# A nanobody against a bacterial zinc-finger protein

The target is a bacterial transcription factor zinc-finger domain-containing protein, or possibly one domain of it.

Target sequence: MYYKWRQSPQLIQRYRMNCTSCDEPMIVLEVNEVEVDYCLECGGIWLDSGELGILLGDESKVKHVLKEAIPAPKKTETYRKCPICLKKMEEIEIGKDKKIFIDRCRNSHGLWFDRGELRNFAEFMDHGEGSKVVKLLKEMFGE

Starting nanobody: QVQLVESGGGLVQPGRSLRLSCAASGYDISYRLAAWYRQAPGKQRELVASILLNIFIEYADSVKGRFTISRDNGKNTVYLQMNSLKPEDTAVYYCNVNRNKYWGQGTQVTVSS

Co-folded model of the target and the binder:
Amino acid sequence: MYYKWRQSPQLIQRYRMNCTSCDEPMIVLEVNEVEVDYCLECGGIWLDSGELGILLGDESKVKHVLKEAIPAPKKTETYRKCPICLKKMEEIEIGKDKKIFIDRCRNSHGLWFDRGELRNFAEFMDHGEGSKVVKLLKEMFGE
Amino acid sequence: QVQLVESGGGLVQPGRSLRLSCAASGYDISYRLAAWYRQAPGKQRELVASILLNIFIEYADSVKGRFTISRDNGKNTVYLQMNSLKPEDTAVYYCNVNRNKYWGQGTQVTVSS
Repeated sequence: MYYKWRQSPQLIQRYRMNCTSCDEPMIVLEVNEVEVDYCLECGGIWLDSGELGILLGDESKVKHVLKEAIPAPKKTETYRKCPICLKKMEEIEIGKDKKIFIDRCRNSHGLWFDRGELRNFAEFMDHGEGSKVVKLLKEMFGE
Repeated sequence: QVQLVESGGGLVQPGRSLRLSCAASGYDISYRLAAWYRQAPGKQRELVASILLNIFIEYADSVKGRFTISRDNGKNTVYLQMNSLKPEDTAVYYCNVNRNKYWGQGTQVTVSS
């Protein structure tokens, strides 16, 4: 489809960080002109600070939603560390009916999405409009 | 416990088609890097095609326009459609997941002239 041929292999080349979940080296992918770090083992995604707004095309709305996020109820010893500063991240909860869980660096380095959560967040932001980026993420992570 | 099982190889005449299948079990390949490699006698194993997240697709120059990689996540299976086969496509074809992690046993493709 519209992303199949322009996204390819040039983005799979440089180690930046290890997966905060698996400790495996991550690869860099270009998604809708934004570079993301992707774990081949677990499917998780890291986005640097500010990239989520650029990816979804609405920086102010994304900032607002993240500002309104509440701490997730889960306060476990199995927390994740920011892959940049190596400090504990906070898990935040977004949404009302379908909850979305994201790990956020306390030093604002970026966001970690478990497999599927970036698509879920994009769908939440889209409110069913069927934007191009939501369609792309569904294709990437869809069945 | 992870198994990759290739099928679909065989002997065909030049210009014909084959479809290879790689069924994975014990390992969900829907979000992983799946690939086909091939190795001809006396040569190094080479990448033929790879697919990640349905949209990151790569082909060796020698097969572009003739081969198509695809997958069916519901069947946890990767395919290689090989059209317009040439004698130089003769090789053992291997299914691979995540580069260095998992390999199938291989399936022989022979294109006789």

Numbering runs sequentially along each chain, without an antibody scheme. All structures and binding outcomes here are computed, not measured.

The site comprises the target's Leu40–Cys42 loop, strand residues Leu29, Glu30 and Tyr38, the helical stretch Glu139–Phe141, and Arg115. The nanobody's CDR1 and CDR3 meet the loop, while CDR2 lies against the strands and helix. Each trial modifies the template, the best design so far, beginning with the starting nanobody.

## Trial 1: Arg32→His, Leu33→Ile, Asn98→Gly

This variant ranks far lower and has no reliable pose. In the template, Arg32 forms a salt bridge with target Glu41, Leu33 rests on target Leu40, and Asn98 hydrogen-bonds to that leucine's backbone. Histidine is shorter and mostly neutral, and glycine has no side chain, so the hold on the loop probably weakens.

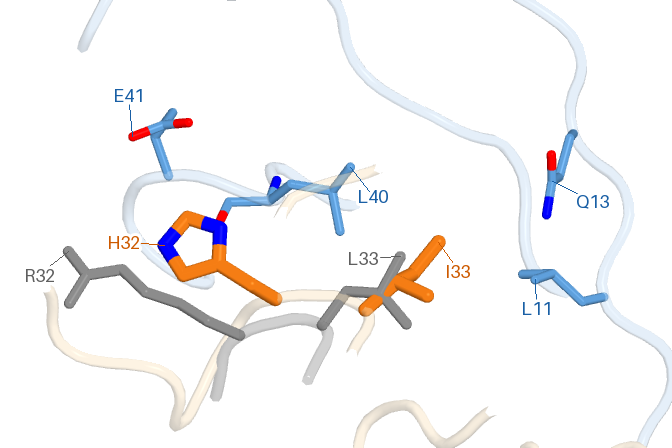
Arg32→His and Leu33→Ile near target Leu40 and Glu41, with old side chains gray, new ones orange and target residues blue. Here and below, any dashes link polar atoms that lie close in one sampled model; only those that persist from model to model count as bonds in the text.

## Trial 2: Arg32→Tyr, Leu53→Phe, Asn54→Ser

The modelled interface deteriorates sharply, leaving the nanobody's placement uncertain. Tyrosine cannot pair with target Glu41 by charge. Phenylalanine may crowd Leu53's place against target Tyr38, Met140 and Phe141, and serine may miss the target Glu139 backbone that Asn54 reaches.

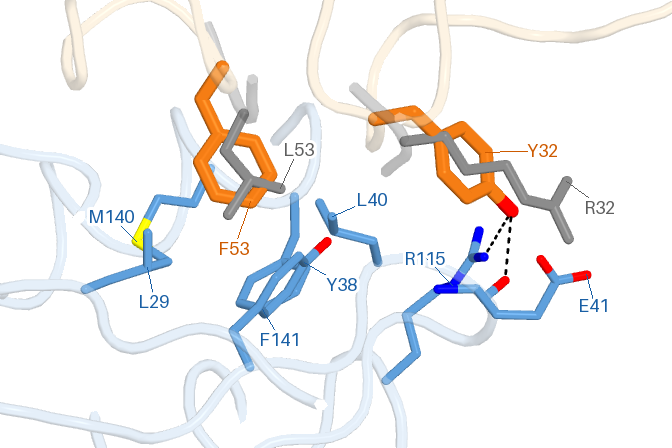
Leu53→Phe and Arg32→Tyr with target Tyr38, Glu41, Met140 and Phe141.

## Trial 3: Ser30→Lys, Leu52→Asn, Lys101→Tyr

Predicted affinity falls steeply, and no dependable pose emerges. Ser30 has no steady contact to lose, but Leu52 touches target Leu29, Tyr38 and Leu40, a hydrophobic patch ill suited to a polar amide. Tyrosine also cannot form Lys101's salt bridges with target Glu24 and Glu41.

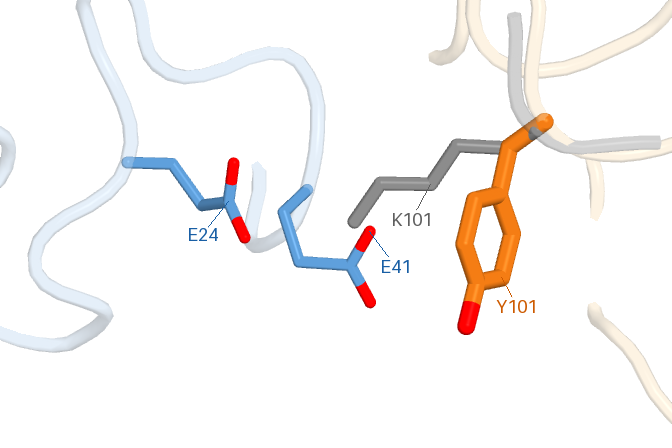
Lys101→Tyr, laid onto the template's pose, beside target Glu24 and Glu41.

## Trial 4: Tyr31→His, Arg32→Thr, Asn54→Tyr

Predicted affinity is about unchanged, so the template stays. In a shifted pose, His31 keeps Tyr31's hydrogen bonds to target Tyr38 and Arg115 and adds one to the Glu41 backbone. Thr32 gives up the salt bridge but bonds to the target's Leu40 backbone, which Asn98 releases. Tyr54 contacts target Met140–Gly142, and binder Asp28 pairs with Arg115. Gains appear to offset losses.

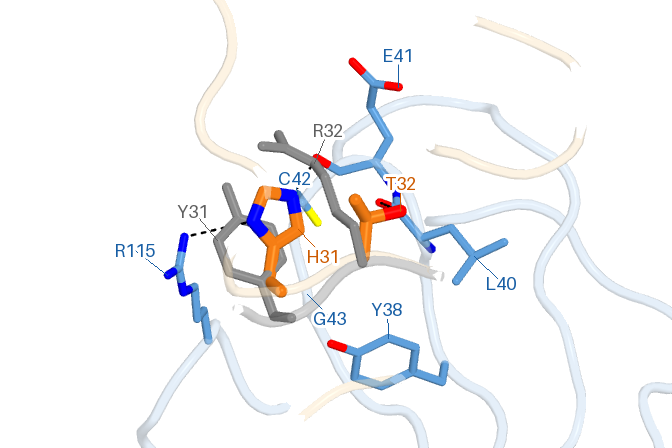
Tyr31→His and Arg32→Thr with target Tyr38, Leu40, Glu41 and Arg115.

## Trial 5: Asp28→Gln, Arg32→Tyr, Leu52→Ile

These substitutions are predicted to destabilize the complex greatly, and the model cannot place the nanobody with confidence. Asp28 makes no steady contact in the template. Likelier causes are tyrosine's poor match to target Glu41, or isoleucine's branching near the backbone, which may spoil Leu52's hydrophobic fit.

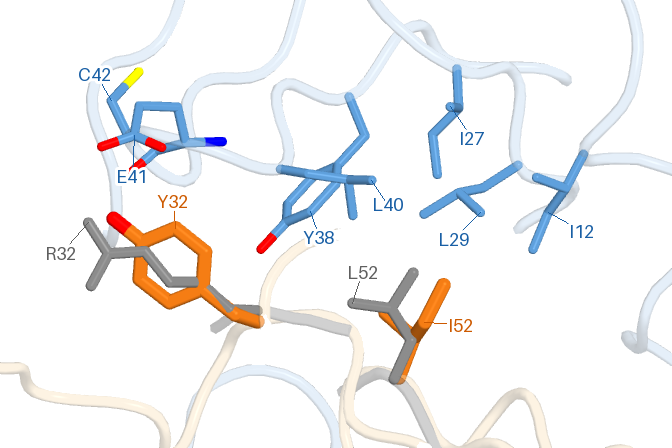
Leu52→Ile and Arg32→Tyr, laid onto the template's pose, near target Leu29, Tyr38, Leu40 and Glu41.

## Trial 6: Tyr31→Phe, Lys101→Asp

The pair gives a better predicted binder and becomes the template. The pose shifts. Phe31 loses the hydrogen bond to target Arg115 but keeps the backbone bond to Tyr38, and its packing extends from Cys42 and Arg115 to Glu41 and Gly43.

Asp101 trades two salt bridges for a like charge near target Glu41. Binder Tyr27 loses its bond to Glu41, and Leu33 and Asn98 stop packing on target Leu40. Broader ring contact may help, but the contacts do not fully explain the gain.

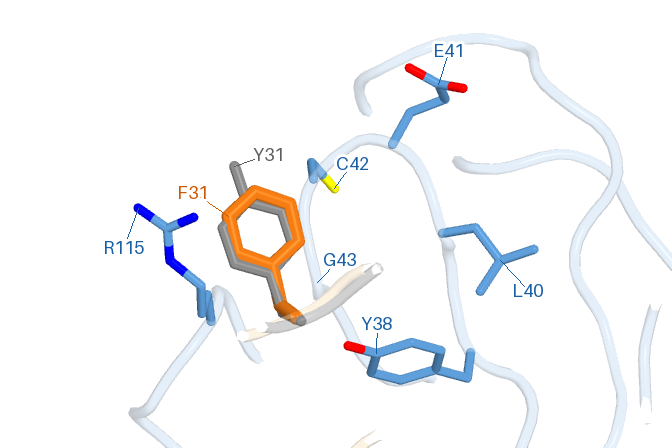
Tyr31→Phe with target Tyr38, Glu41, Cys42, Gly43 and Arg115.

## Trial 7: Arg32→Tyr, Phe56→Met, Asn98→Phe

The design drops far below the new template, without a trustworthy pose. Arg32 and Asn98 both hydrogen-bond to the target's Leu40–Glu41 segment, and bulky rings may be unable to take over. Flexible methionine also replaces the flat face that Phe56 presents to target Leu29 and Glu30.

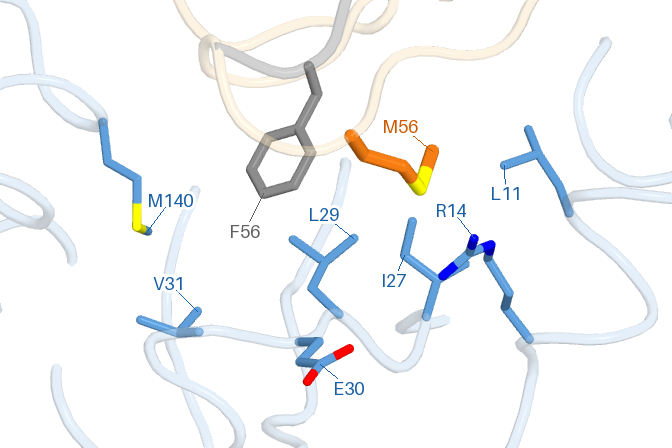
Phe56→Met near target Leu29, Glu30 and Met140.

## Trial 8: Leu53→Asn, Val97→Leu

A much poorer predicted binder results, its orientation unresolved. Val97 has no steady target contact, so suspicion falls on position 53. Asparagine is close to leucine in size, but is a poor partner for the nonpolar faces of target Tyr38, Met140 and Phe141.

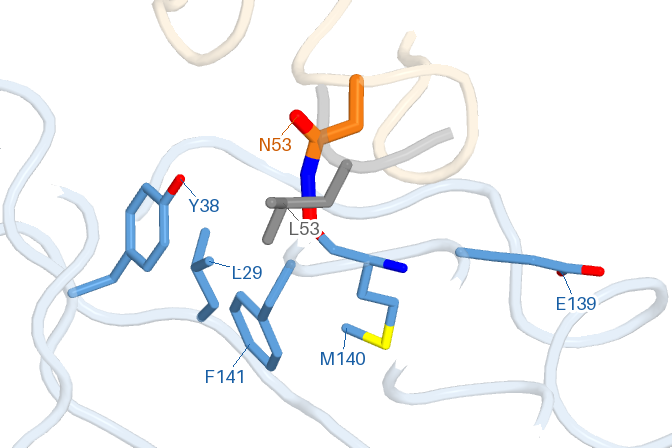
Leu53→Asn with target Tyr38, Met140 and Phe141.

## Trial 9: Asn54→Lys, Arg99→Leu

The variant ranks level with the template and is not adopted. Lys54 bonds to the backbone of target Glu143 instead of Glu139, while Leu99 gives up Arg99's contact with target Tyr2 and Tyr3. As the pose shifts, binder Leu33 and Asn98 regain target Leu40 and Asp101 moves away from Glu41, perhaps compensating.

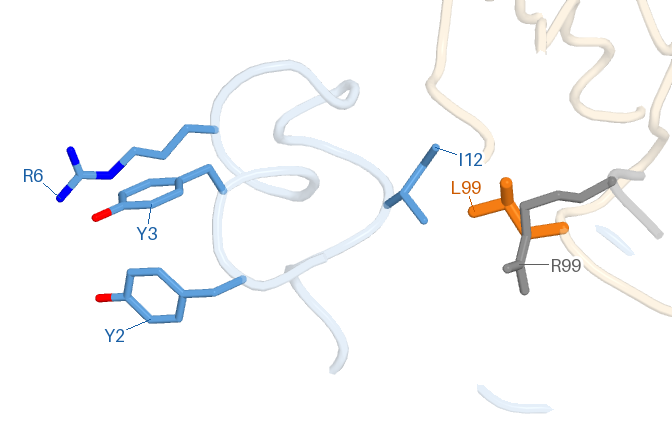
Arg99→Leu near target Tyr2, Tyr3 and Arg6.

## Trial 10: Phe56→Tyr, Val97→Met, Arg99→Gln

The modelled interface improves, and all three substitutions are carried forward. Tyr56 keeps a ring on target Leu29, reaches Met140 and gains a hydrogen bond to the Glu30 backbone, plausibly through its hydroxyl. Gln99 moves from target Tyr2 and Tyr3 to Trp5 and Arg6, bonding to the latter's backbone. Met97, like valine, makes no steady contact.

In the adjusted pose, binder Arg32 recovers its salt bridge with target Glu41, Asp101 clears that residue, and Asn98 packs on Leu40 again. The credit cannot be divided among the substitutions.

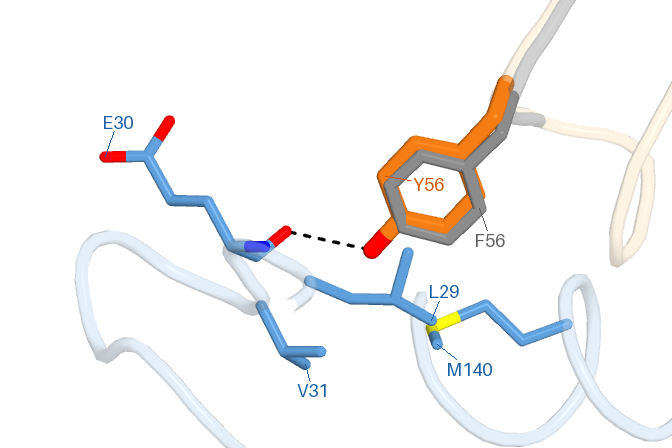
Phe56→Tyr with target Leu29, Glu30 and Met140.

## Trial 11: Leu53→Tyr, Asn98→Gln

Predicted affinity drops sharply, with no convincing arrangement of the partners. Tyrosine may be too large for Leu53's niche against target Tyr38, Met140 and Phe141. Glutamine keeps the amide of Asn98, but its extra methylene could misalign the bonds to target Leu40 and Glu41.

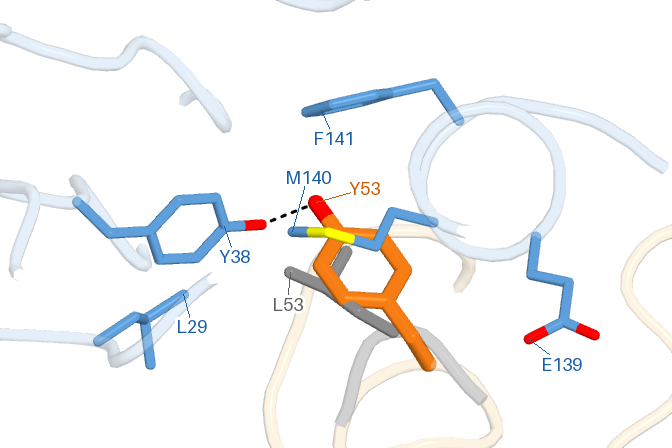
Leu53→Tyr with target Tyr38, Met140 and Phe141.

## Trial 12: Phe31→Tyr, Tyr56→Phe, Gln99→Arg

These three reversions rank lower. Tyr31 makes the same contacts as Phe31. Phe56, however, loses the bond to the target's Glu30 backbone, and Arg99 leaves target Trp5 and Arg6, only grazing Leu11. Arg32's salt bridge disappears, and Asp101 again approaches target Glu41. The pattern suggests that the polar groups of Tyr56 and Gln99 help seat the nanobody.

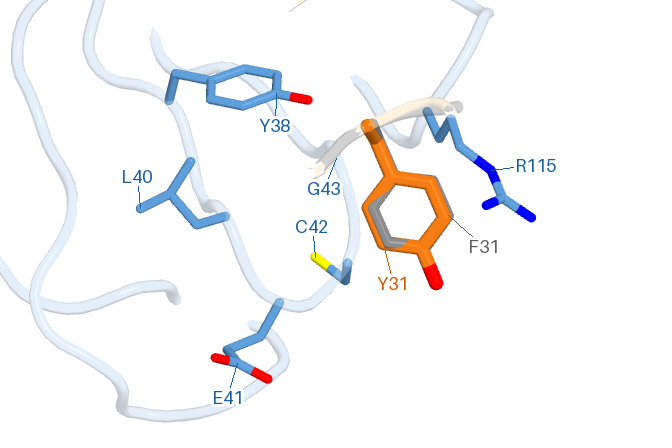
Phe31→Tyr with target Tyr38, Glu41, Cys42 and Arg115.

## Trial 13: Tyr56→Phe, Asn98→Arg, Asn100→Arg

The modelled interface deteriorates greatly, and the pose shifts. Arg98 forms salt bridges with target Glu24 and Glu41 but abandons Asn98's packing and backbone bond at Leu40, although Arg32 now bonds there. Phe56 again lacks the bond to target Glu30, and position 100 still has no steady partner. Added charge pairs apparently cannot replace the original fit.

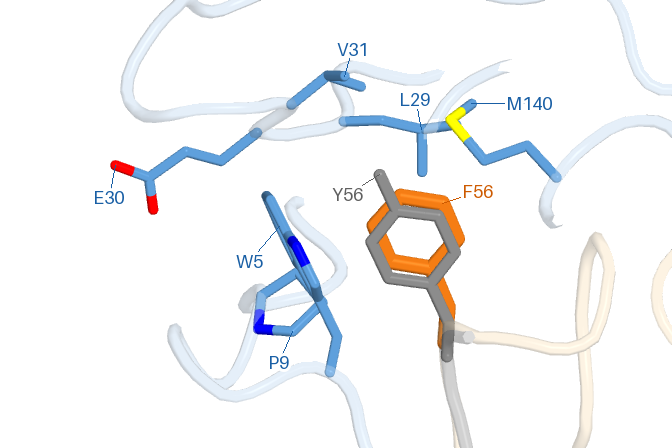
Tyr56→Phe near target Pro9, Leu29, Glu30 and Met140.

## Trial 14: Phe31→Tyr, Asn98→Tyr, Gln99→Arg

This combination is a far poorer predicted binder. Position 31 keeps its contacts, but Tyr98 lies against target Trp5, Ser8 and Leu40 without Asn98's hydrogen bonds. Arg99 exchanges the target's Arg6 backbone for a salt bridge with Glu24. In the shifted pose, binder Glu58 gains bonds to target Gln10 and Leu11, while Arg32 releases the Glu41 backbone. The weakened hold on the loop probably dominates.

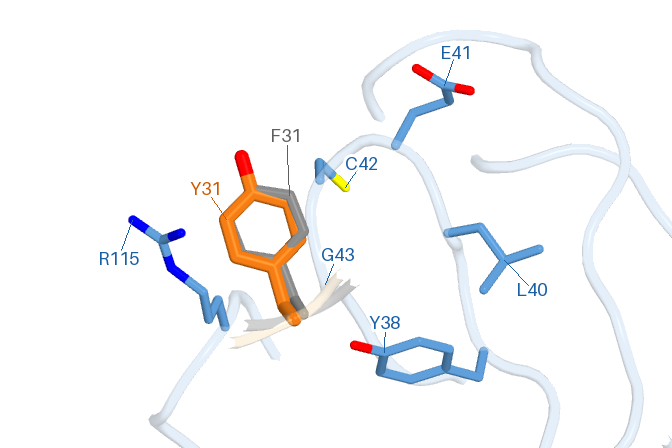
Phe31→Tyr beside target Tyr38, Leu40, Glu41 and Arg115.

## Trial 15: Phe31→Ser, Tyr56→Met

Removing both rings is predicted to destabilize the complex severely. Ser31 only brushes the target and loses the backbone bond to Tyr38. Met56 touches target Arg14 and Leu29 but loses Glu30 and Met140. The pose moves, binder Arg32 and Asn98 release the loop backbone, and Ile55 leaves target Glu139, suggesting that the rings brace the wider interface.

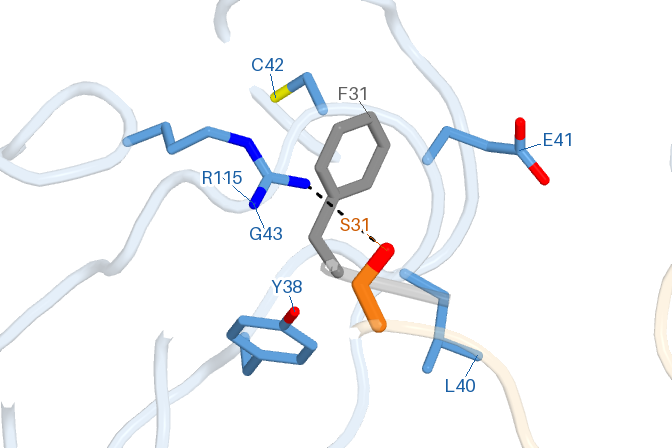
Phe31→Ser with target Tyr38, Leu40 and Arg115.

## What the predictions favor

The best design is that of trial 10. It ranks above the start and has a confidently modelled interface, carrying Tyr31→Phe, Phe56→Tyr, Val97→Met, Arg99→Gln and Lys101→Asp.

Final nanobody: QVQLVESGGGLVQPGRSLRLSCAASGYDISFRLAAWYRQAPGKQRELVASILLNIYIEYADSVKGRFTISRDNGKNTVYLQMNSLKPEDTAVYYCNMNQNDYWGQGTQVTVSS

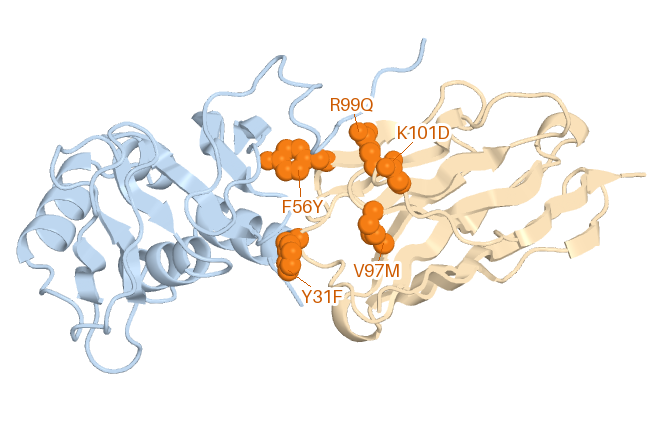
The final complex, with the target pale blue, the binder pale orange and side chains that differ from the start as orange spheres.

Substitutions were always combined, so these preferences are inferences. At the target's Leu40–Gly43 segment, the predictions favor a ring at binder position 31, preferably phenylalanine, and hydrogen bonds to the backbone from Arg32 and Asn98. Arg32 also pairs with target Glu41, and Asp28 with target Arg115. Threonine is tolerated at 32 in one combination, whereas every variant replacing Asn98 ranks far lower.

On the hydrophobic surface of target Leu29, Tyr38, Leu40, Met140 and Phe141, the predictions favor leucines at 52 and 53, with Ile55 against the helix. Tyr56 and Gln99 each combine packing with a hydrogen bond to the target backbone. Position 54 appears more permissive, and the contacts show no clear benefit from Met97 or Asp101.

The changes to avoid are rings at 32, 53 or 98, polar side chains at 52 or 53, loss of the rings at 31 and 56, and salt bridges gained at the expense of backbone hydrogen bonds.